Side-chain swaps in a nanobody against an ArsR family transcriptional regulator

The starting design was a nanobody that sat against helices and an adjoining loop of its target, an ArsR family transcriptional regulator from the TACK group, making contact mostly through CDR3. All structures and outcomes here are predictions from a structural model, plausible but untested by experiment.

Target sequence: MNEEILTNISVIFNALGNPTRLKILKIVSESSRPLHIKAISRMLKMRYTAVYRHVSILKNAGLVTIYEVGRSRVVSIAKPELINELLNFATKLT

Starting nanobody sequence: QVQLQESGGGLVQAGGSLRLSCAASGGTSGIVAMAWFRQAPGKAREFAAGIRWSSGITDYEDSVKGRFTISRDNAKNTMYLQMNSLKPEDTAVYYCAAYRGIFPLSLGSESDYNYWGKGTQVTVSS

Here is the predicted structure of the unmutated complex.
């Protein structure tokens, strides 16, 4: 049994197992440019620190990238086609 | 930001053929599906054909199956609709649509697409 694979899969599903993080993924993925965390905060009417915590969980799972532009942190989707396929299969379980 | 430009519309006699093109530009990374919708005079806009961008899986409205073929060229970020055996009832404005995002979509669901072209007129005379 490869326990590293089980851990990695668990981290990914834990990151996806939250409606707020799915909303963050949706708005980031639908933007043609990386979004500032402040913009995500305004769009979802959430405090910056709460958004940053959710985005960090997504980054740790490899679902987004975070990088600095000036003094701001911007978020972009990693691997959008793979995430789309995963979510498409998940809807078949509903 | 994503911009869709249709071309290839025009006037054609019944039984003829046309090929529509839709070129996508401006932040096309992350487009996962594209489709053609059409709107005949006095009618609601309806699905004609769609394609999942990565896999190439297609879907068609029943009335165009066997006559229309949707395809894509990933290198040119361009979708095509080959329309053969055209009928007067195919007369419509044809719209290109795209979905940029990760959310599950139905190829035939108009509300699932977040980018639209201005449309190109196709007129089929008897």
């Amino acid at each position: 049994m490869n326990e590293e694979i089980l851990t990695n899969i668990s981290v990914i599903f834990n990151a996806l197992g939250n409606p707020t993080r799915l909303k963050i993924l949706k708005i980031v993925s639908e933007s043609s440019r990386p979004l500032h965390i402040k913009a995500i905060s305004r769009m979802l009417k959430m405090r910056y620190t709460a958004v940053y915590r959710h985005v960090s969980i997504l980054k740790n799972a490899g679902l987004v990238t975070i990088y600095e532009v000036g003094r701001s942190r911007v978020v972009s989707i990693a691997k959008p086609e793979l995430i789309n396929e995963l979510l498409n299969f998940a809807t078949k379980l509903t | 930001q994503v911009q869709l430009q249709e071309s290839g519309g025009g006037l054609v006699q019944a039984g003829g053929s046309l090929r529509l093109s839709c070129a996508a530009s401006g932040g096309t990374s992350g487009i996962v599906a594209m489709a053609w919708f059409r709107q005949a005079p006095g009618k609601a806009r309806e699905f004609a054909a769609g394609i999942r961008w990565s896999s190439g899986i297609t879907d068609y409205e029943d009335s165009v199956k066997g006559r229309f073929t949707i395809s894509r060229d990933n290198a040119k970020n361009t979708m095509y609709l080959q329309m053969n055996s055209l009928k007067p009832e195919d007369t419509a404005v044809y719209y290109c649509a795209a979905y940029r995002g990760i959310f599950p979509l139905s190829l035939g669901s108009e509300s699932d697409y977040n980018y639209w072209g201005k449309g190109t007129q196709v007129t089929v005379s008897s």

Residues were numbered sequentially along each chain, not by an antibody scheme. In CDR3, binder I102, F103 and P104 lay against the target's helices, while binder Y99 and R100 reached target E30, S31 and S32. Binder V32 in CDR1 and S54 in CDR2 met target E81, and framework Q1 bonded to target S32. Each step was built on the current lead, initially this design, and compared with it.

Step 1 made the swaps G26S/Y99F. Binder G26 in CDR1 had grazed target S32, and Y99 had rested against target E30 and hydrogen-bonded to it. The result was a predicted loss. S26 made no lasting contact, and F99 only brushed target N84. Removing the tyrosine hydroxyl, a good donor for a carboxylate, was the likely cause, although the swaps were not separated.

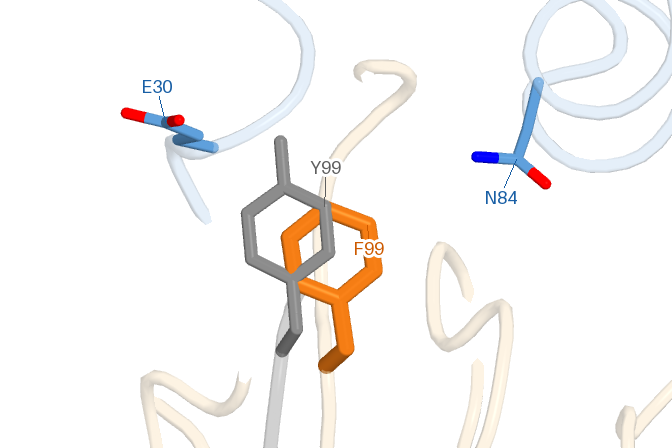
Y99F with target E30 and N84, showing the old side chain in gray, the new one in orange and target residues in blue. Dashes in these pictures mark polar contacts in a single prediction; the text follows the consensus of the predictions, so the two can differ.

Step 2, P104V, replaced the CDR3 proline that lay against target L87, N88 and T91. The variant was inferior by the score. V104 only skimmed target N84 and N88, and binder F103 lost its backbone hydrogen bond to N84, though binder I102 and L105 gained contacts. Proline's ring probably both fitted the helix surface and restrained the loop.

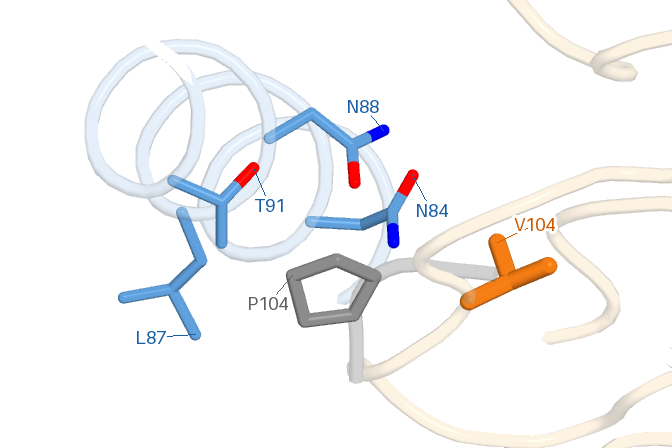
P104V with target N84, L87, N88 and T91.

Step 3 introduced Y99R alone, changing the hydrogen-bond partner of target E30. A predicted loss followed. R99 found no stable contact despite a charge complementary to the glutamate, suggesting that the placement of tyrosine's ring and hydroxyl mattered more than charge.

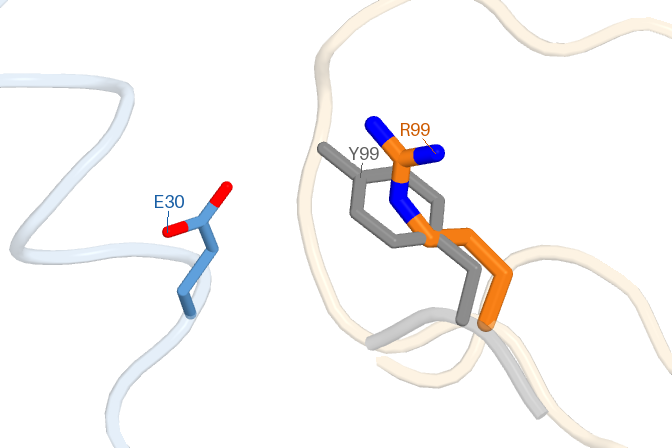
Y99R with target E30.

In step 4, G101L added a side chain to the CDR3 glycine that lightly touched target S29 and E30. The predicted loss was large, and the nanobody could no longer be placed reliably on the target. Leucine may have lacked room, or the loop may have needed a backbone shape that glycine adopts most easily.

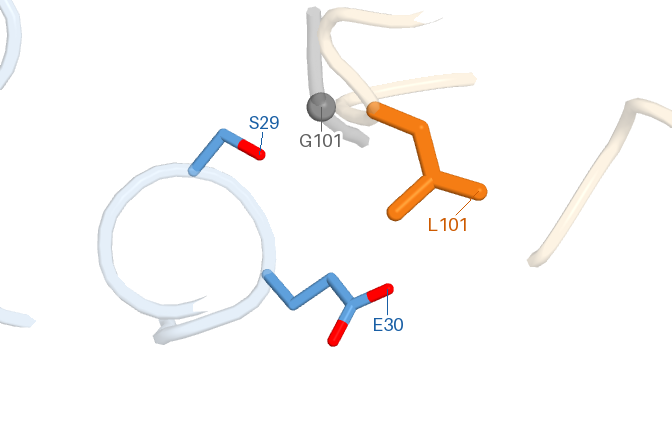
G101L with target S29 and E30.

Step 5 was V32T/G101H. Binder V32 had leaned on target E81 and N84, with G101 close beside target S29 and E30. This design was far inferior by the score and had no dependable binding pose. Given G101L, replacing the glycine could have been enough, so the effect of threonine remained unknown.

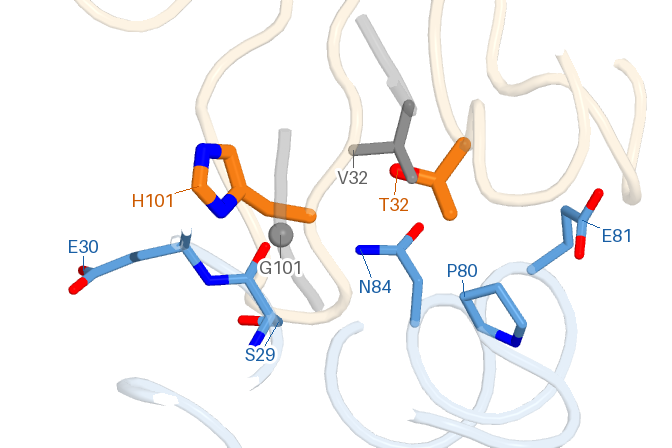
V32T/G101H with target S29, E30, P80, E81 and N84.

Step 6, I102V/Y115P, altered two CDR3 positions. I102 had nestled among target L25, S29, P80 and I83, with backbone hydrogen bonds to S29 and N84, whereas Y115 had only grazed target E30 and S32. The pair brought a large predicted loss and left the pose uncertain. The shorter valine may have underfilled a mostly nonpolar patch, or proline may have distorted the base of the loop.

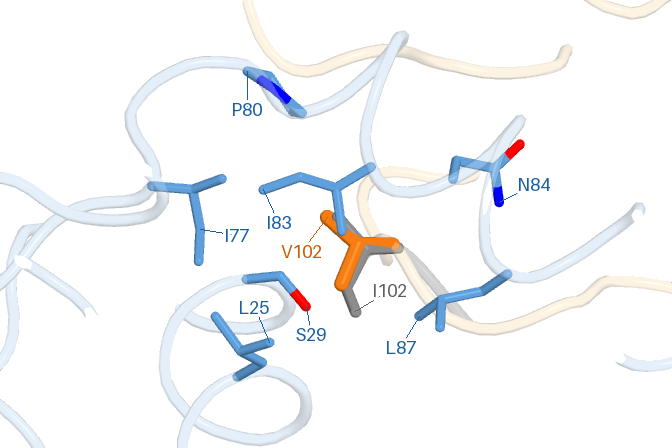
I102V with target L25, S29, I77, P80, I83, N84 and L87.

Step 7, V32L/Y99W, enlarged both the valine against target E81 and N84 and the tyrosine bonded to target E30. By the score it was inferior. L32 kept the valine's contacts, but W99 left E30 and scarcely reached N84. Binder I102 and F103 gained packing, while F103 lost its backbone bond to N84. As in steps 1 and 3, losing the E30 contact was the simplest explanation.

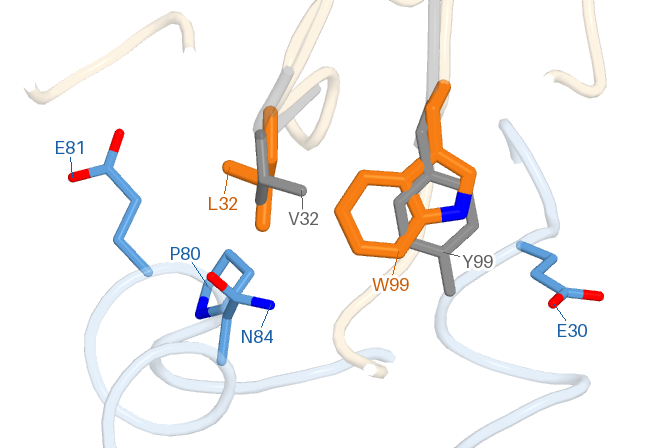
V32L/Y99W with target E30, P80, E81 and N84.

Step 8 made the swaps V32R/S109K. Binder V32 had touched target E81 and N84, while S109 in CDR3 had no regular partner. This gave a predicted gain, and both swaps entered the current lead. R32 formed a salt bridge with E81 and stayed against N84, while K109 remained out of contact. Binder I102 gained target L87, and F103 took over target L25 from it but lost its backbone bond to N84. The new charge pair was the likeliest benefit, though neither swap was tested alone.

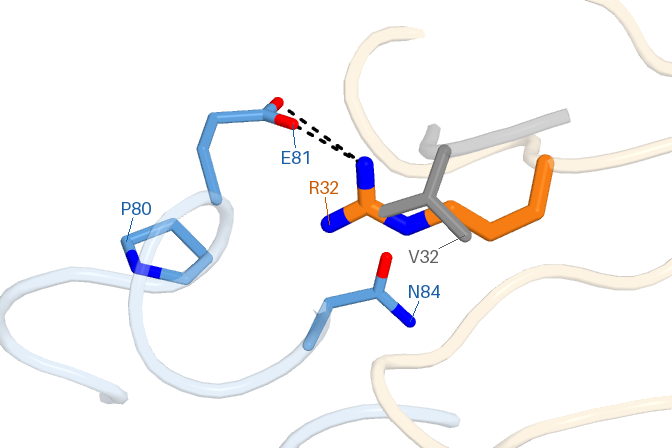
V32R with target P80, E81 and N84.

Step 9, R32I/P104G, changed the arginine paired with target E81 and the proline on target L87, N88 and T91. The outcome was a large predicted loss, with no trustworthy pose. Isoleucine cannot form a salt bridge, and glycine offers neither the surface nor the rigidity of proline, so either swap or both could have contributed.

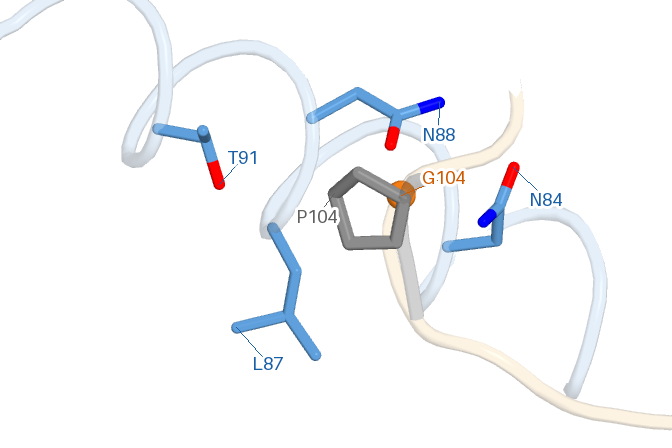
P104G with target N84, L87, N88 and T91.

Step 10 introduced Y115R at the end of CDR3, where the tyrosine of the current lead hydrogen-bonded to the backbone of target E30. The variant was superior by the score and was carried forward. R115 kept that bond and added one to target S32, although binder Q1 lost a backbone bond to S32 and binder R100 lost its packing against E30. Arginine's branched tip, with several hydrogen-bond donors, probably let it span both sites.

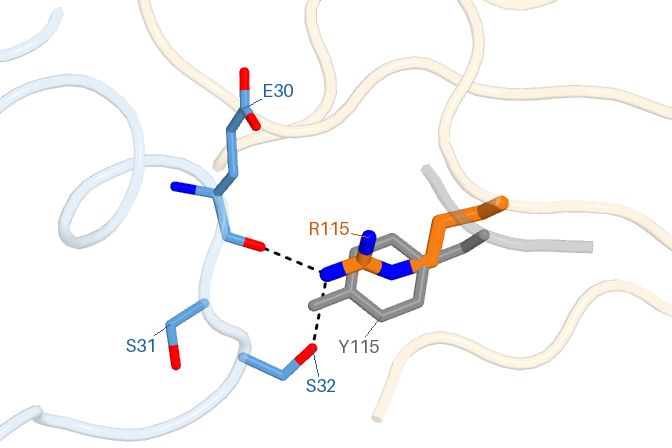
Y115R with target E30, S31 and S32.

In step 11, P104E/R115Y replaced the proline against target L87, N88 and T91 and the arginine bonded to target E30 and S32. The design was much inferior by the score. E104 hydrogen-bonded to N88 but gave up the proline's packing, and Y115 kept only the bond to the E30 backbone. Among other shifts, binder Y99 lost E30 and I102 lost target I83. The reversal at 115 undid the previous gain, and glutamate probably deepened the loss by unsettling the loop.

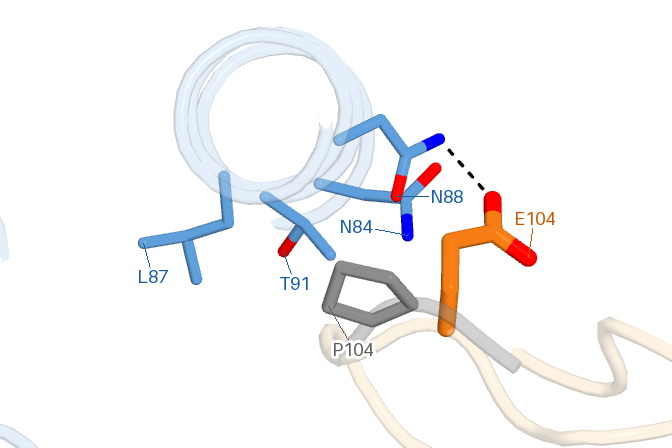
P104E with target N84, L87, N88 and T91.

Step 12 was R100F/R115S. Binder R100 had lain along target S31 and S32 and bonded to the S31 backbone, while R115 had linked target E30 and S32. A large predicted loss resulted. F100 retained only contact with S32, S115 had no steady partner, and binder I102 lost target I83. The missing hydrogen bonds to this polar stretch were the probable cause, with each swap's share unresolved.

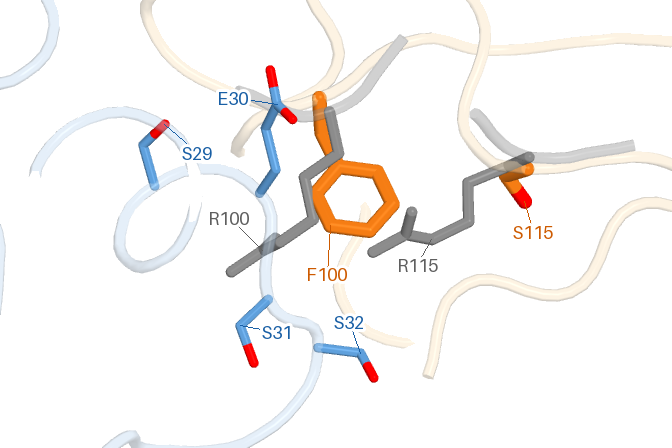
R100F/R115S with target S29, E30, S31 and S32.

Step 13, G101D/F103D, placed aspartates at the glycine beside target S29 and E30 and at the phenylalanine covering target L22, L25, K26 and L87. By the score it was far inferior, and no reliable pose emerged. A carboxylate would be expected to suit neither the leucine-rich patch nor the neighborhood of acidic E30, but losing the glycine might alone have sufficed.

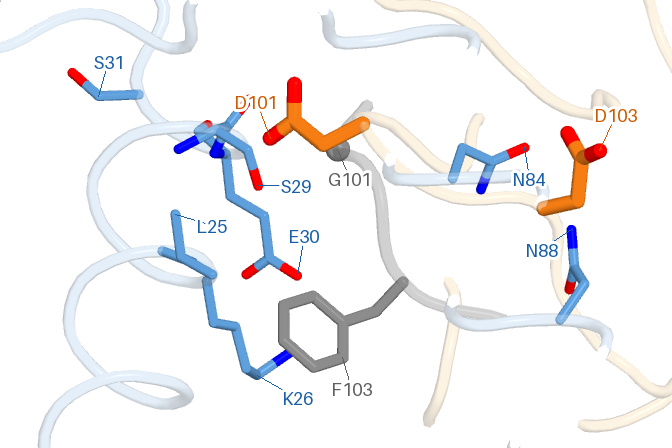
G101D/F103D laid onto the earlier design's pose, with target L25, K26, S29, E30, S31, N84 and N88.

Step 14 made the swaps G26K/R52L, in CDR1 and CDR2 respectively, where neither old residue consistently touched the target in the current lead. There was a predicted gain, and both swaps were kept. Binder K26 and L52 also stayed out of steady contact, so the contacts did not explain the improvement.

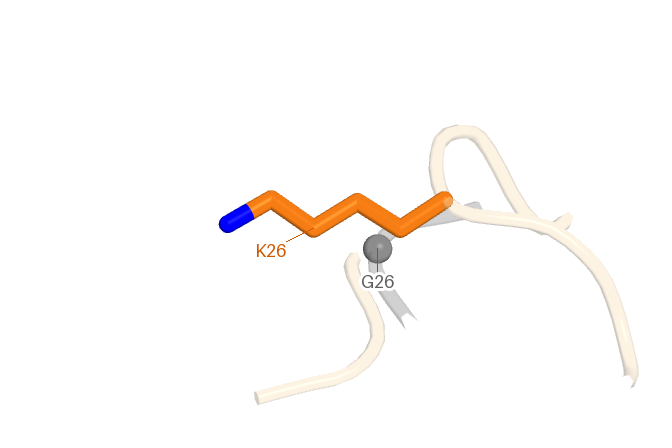
G26K on the binder, with no target residue close enough to be drawn.

Step 15 introduced I102T/F103H. I102 had rested among target S29, I77, P80, I83 and L87, and F103 against target L22, L25, K26 and L87. The predicted loss was large, and the nanobody's position became uncertain. The smaller, more polar side chains probably covered this hydrophobic surface poorly, although their separate effects were unknown.

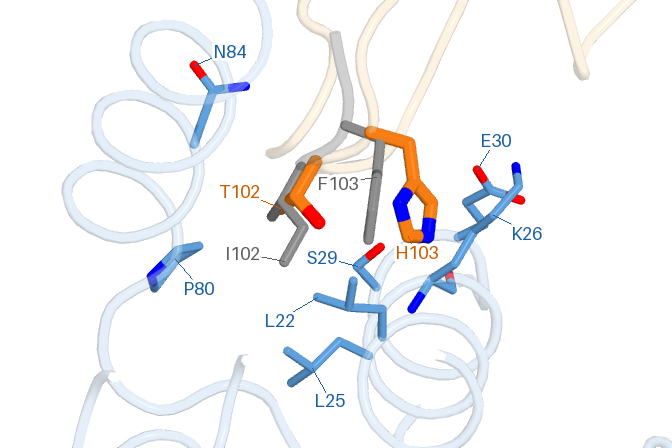
I102T/F103H laid onto the earlier design's pose, with target L22, L25, K26, S29, E30, P80 and N84.

In step 16, R115K exchanged the arginine bonded to target S32 and the E30 backbone for another positive residue. It proved inferior by the score. K115 made neither bond and merely brushed E30. Together with step 10, this suggested that arginine's reach and arrangement of donors mattered beyond its charge.

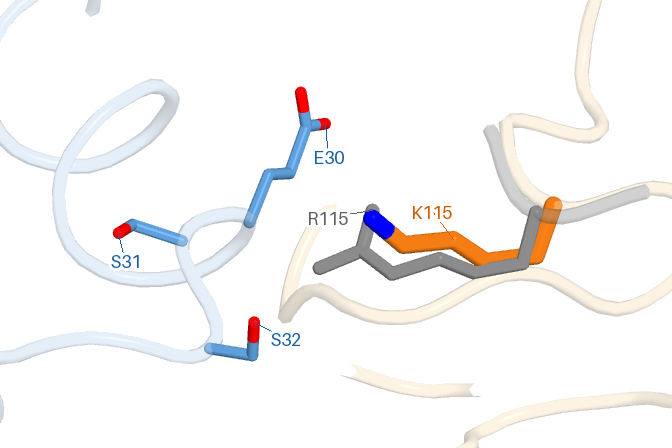
R115K with target E30, S31 and S32.

Step 17, P104K, put lysine in place of the proline against target L87, N88 and T91. This single swap caused a large predicted loss. K104 kept only N88, while binder I102 lost target I77 and I83, and F103 lost target L22. Since every variant lacking this proline had fared worse, the ring probably helped to position its neighbors as well as making its own contacts.

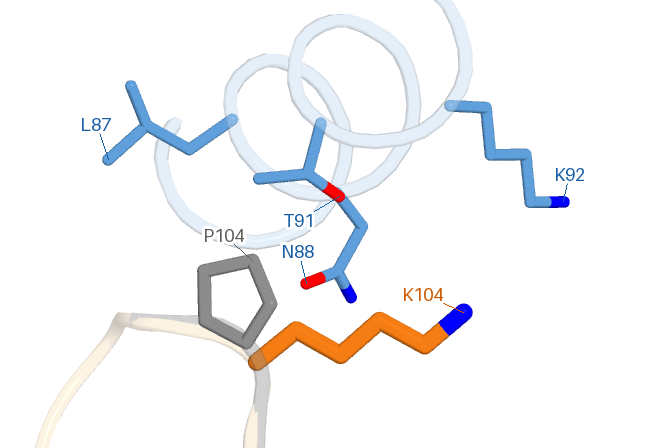
P104K with target L87, N88, T91 and K92.

The best design overall was the lead from step 14, carrying G26K/V32R/R52L/S109K/Y115R. It was far superior to the starting design by the score, and its interface was predicted with confidence.

Final nanobody sequence: QVQLQESGGGLVQAGGSLRLSCAASKGTSGIRAMAWFRQAPGKAREFAAGILWSSGITDYEDSVKGRFTISRDNAKNTMYLQMNSLKPEDTAVYYCAAYRGIFPLSLGKESDYNRWGKGTQVTVSS

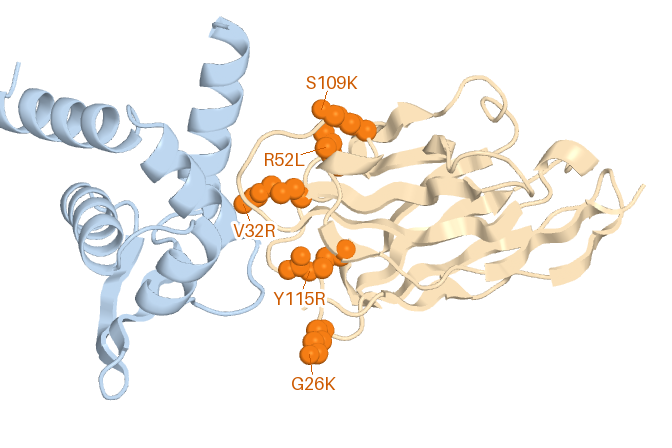
The whole final complex, with the target in pale blue, the binder in pale orange and side chains that differ from the start as orange spheres.

The predictions favored a binder with a hydrophobic CDR3 segment against the target's helices: I102 among target I77, P80, I83 and L87, aromatic F103 over target L22, L25, K26 and L87, and rigid P104 against target L87, N88 and T91, all preceded by glycine at 101. Around this core they favored well-placed polar groups, with binder Y99 hydrogen-bonded to target E30, R100 to the backbone of target S31, and R115 to target S32 and the E30 backbone, and with binder R32 paired with target E81. Single swaps supported the choices at binder positions 99, 101, 104 and 115, whereas those at 32, 100, 102 and 103 rested on contacts and paired swaps. Binder K26, L52 and K109 had no evident role at the interface.

The predictions argued against adding bulk at binder position 101, replacing the proline at 104, or putting smaller or more polar residues at 102 and 103. They also disfavored giving up the hydrogen bonds to target E30, S31 and S32, even for a side chain as similar as phenylalanine at 99 or lysine at 115.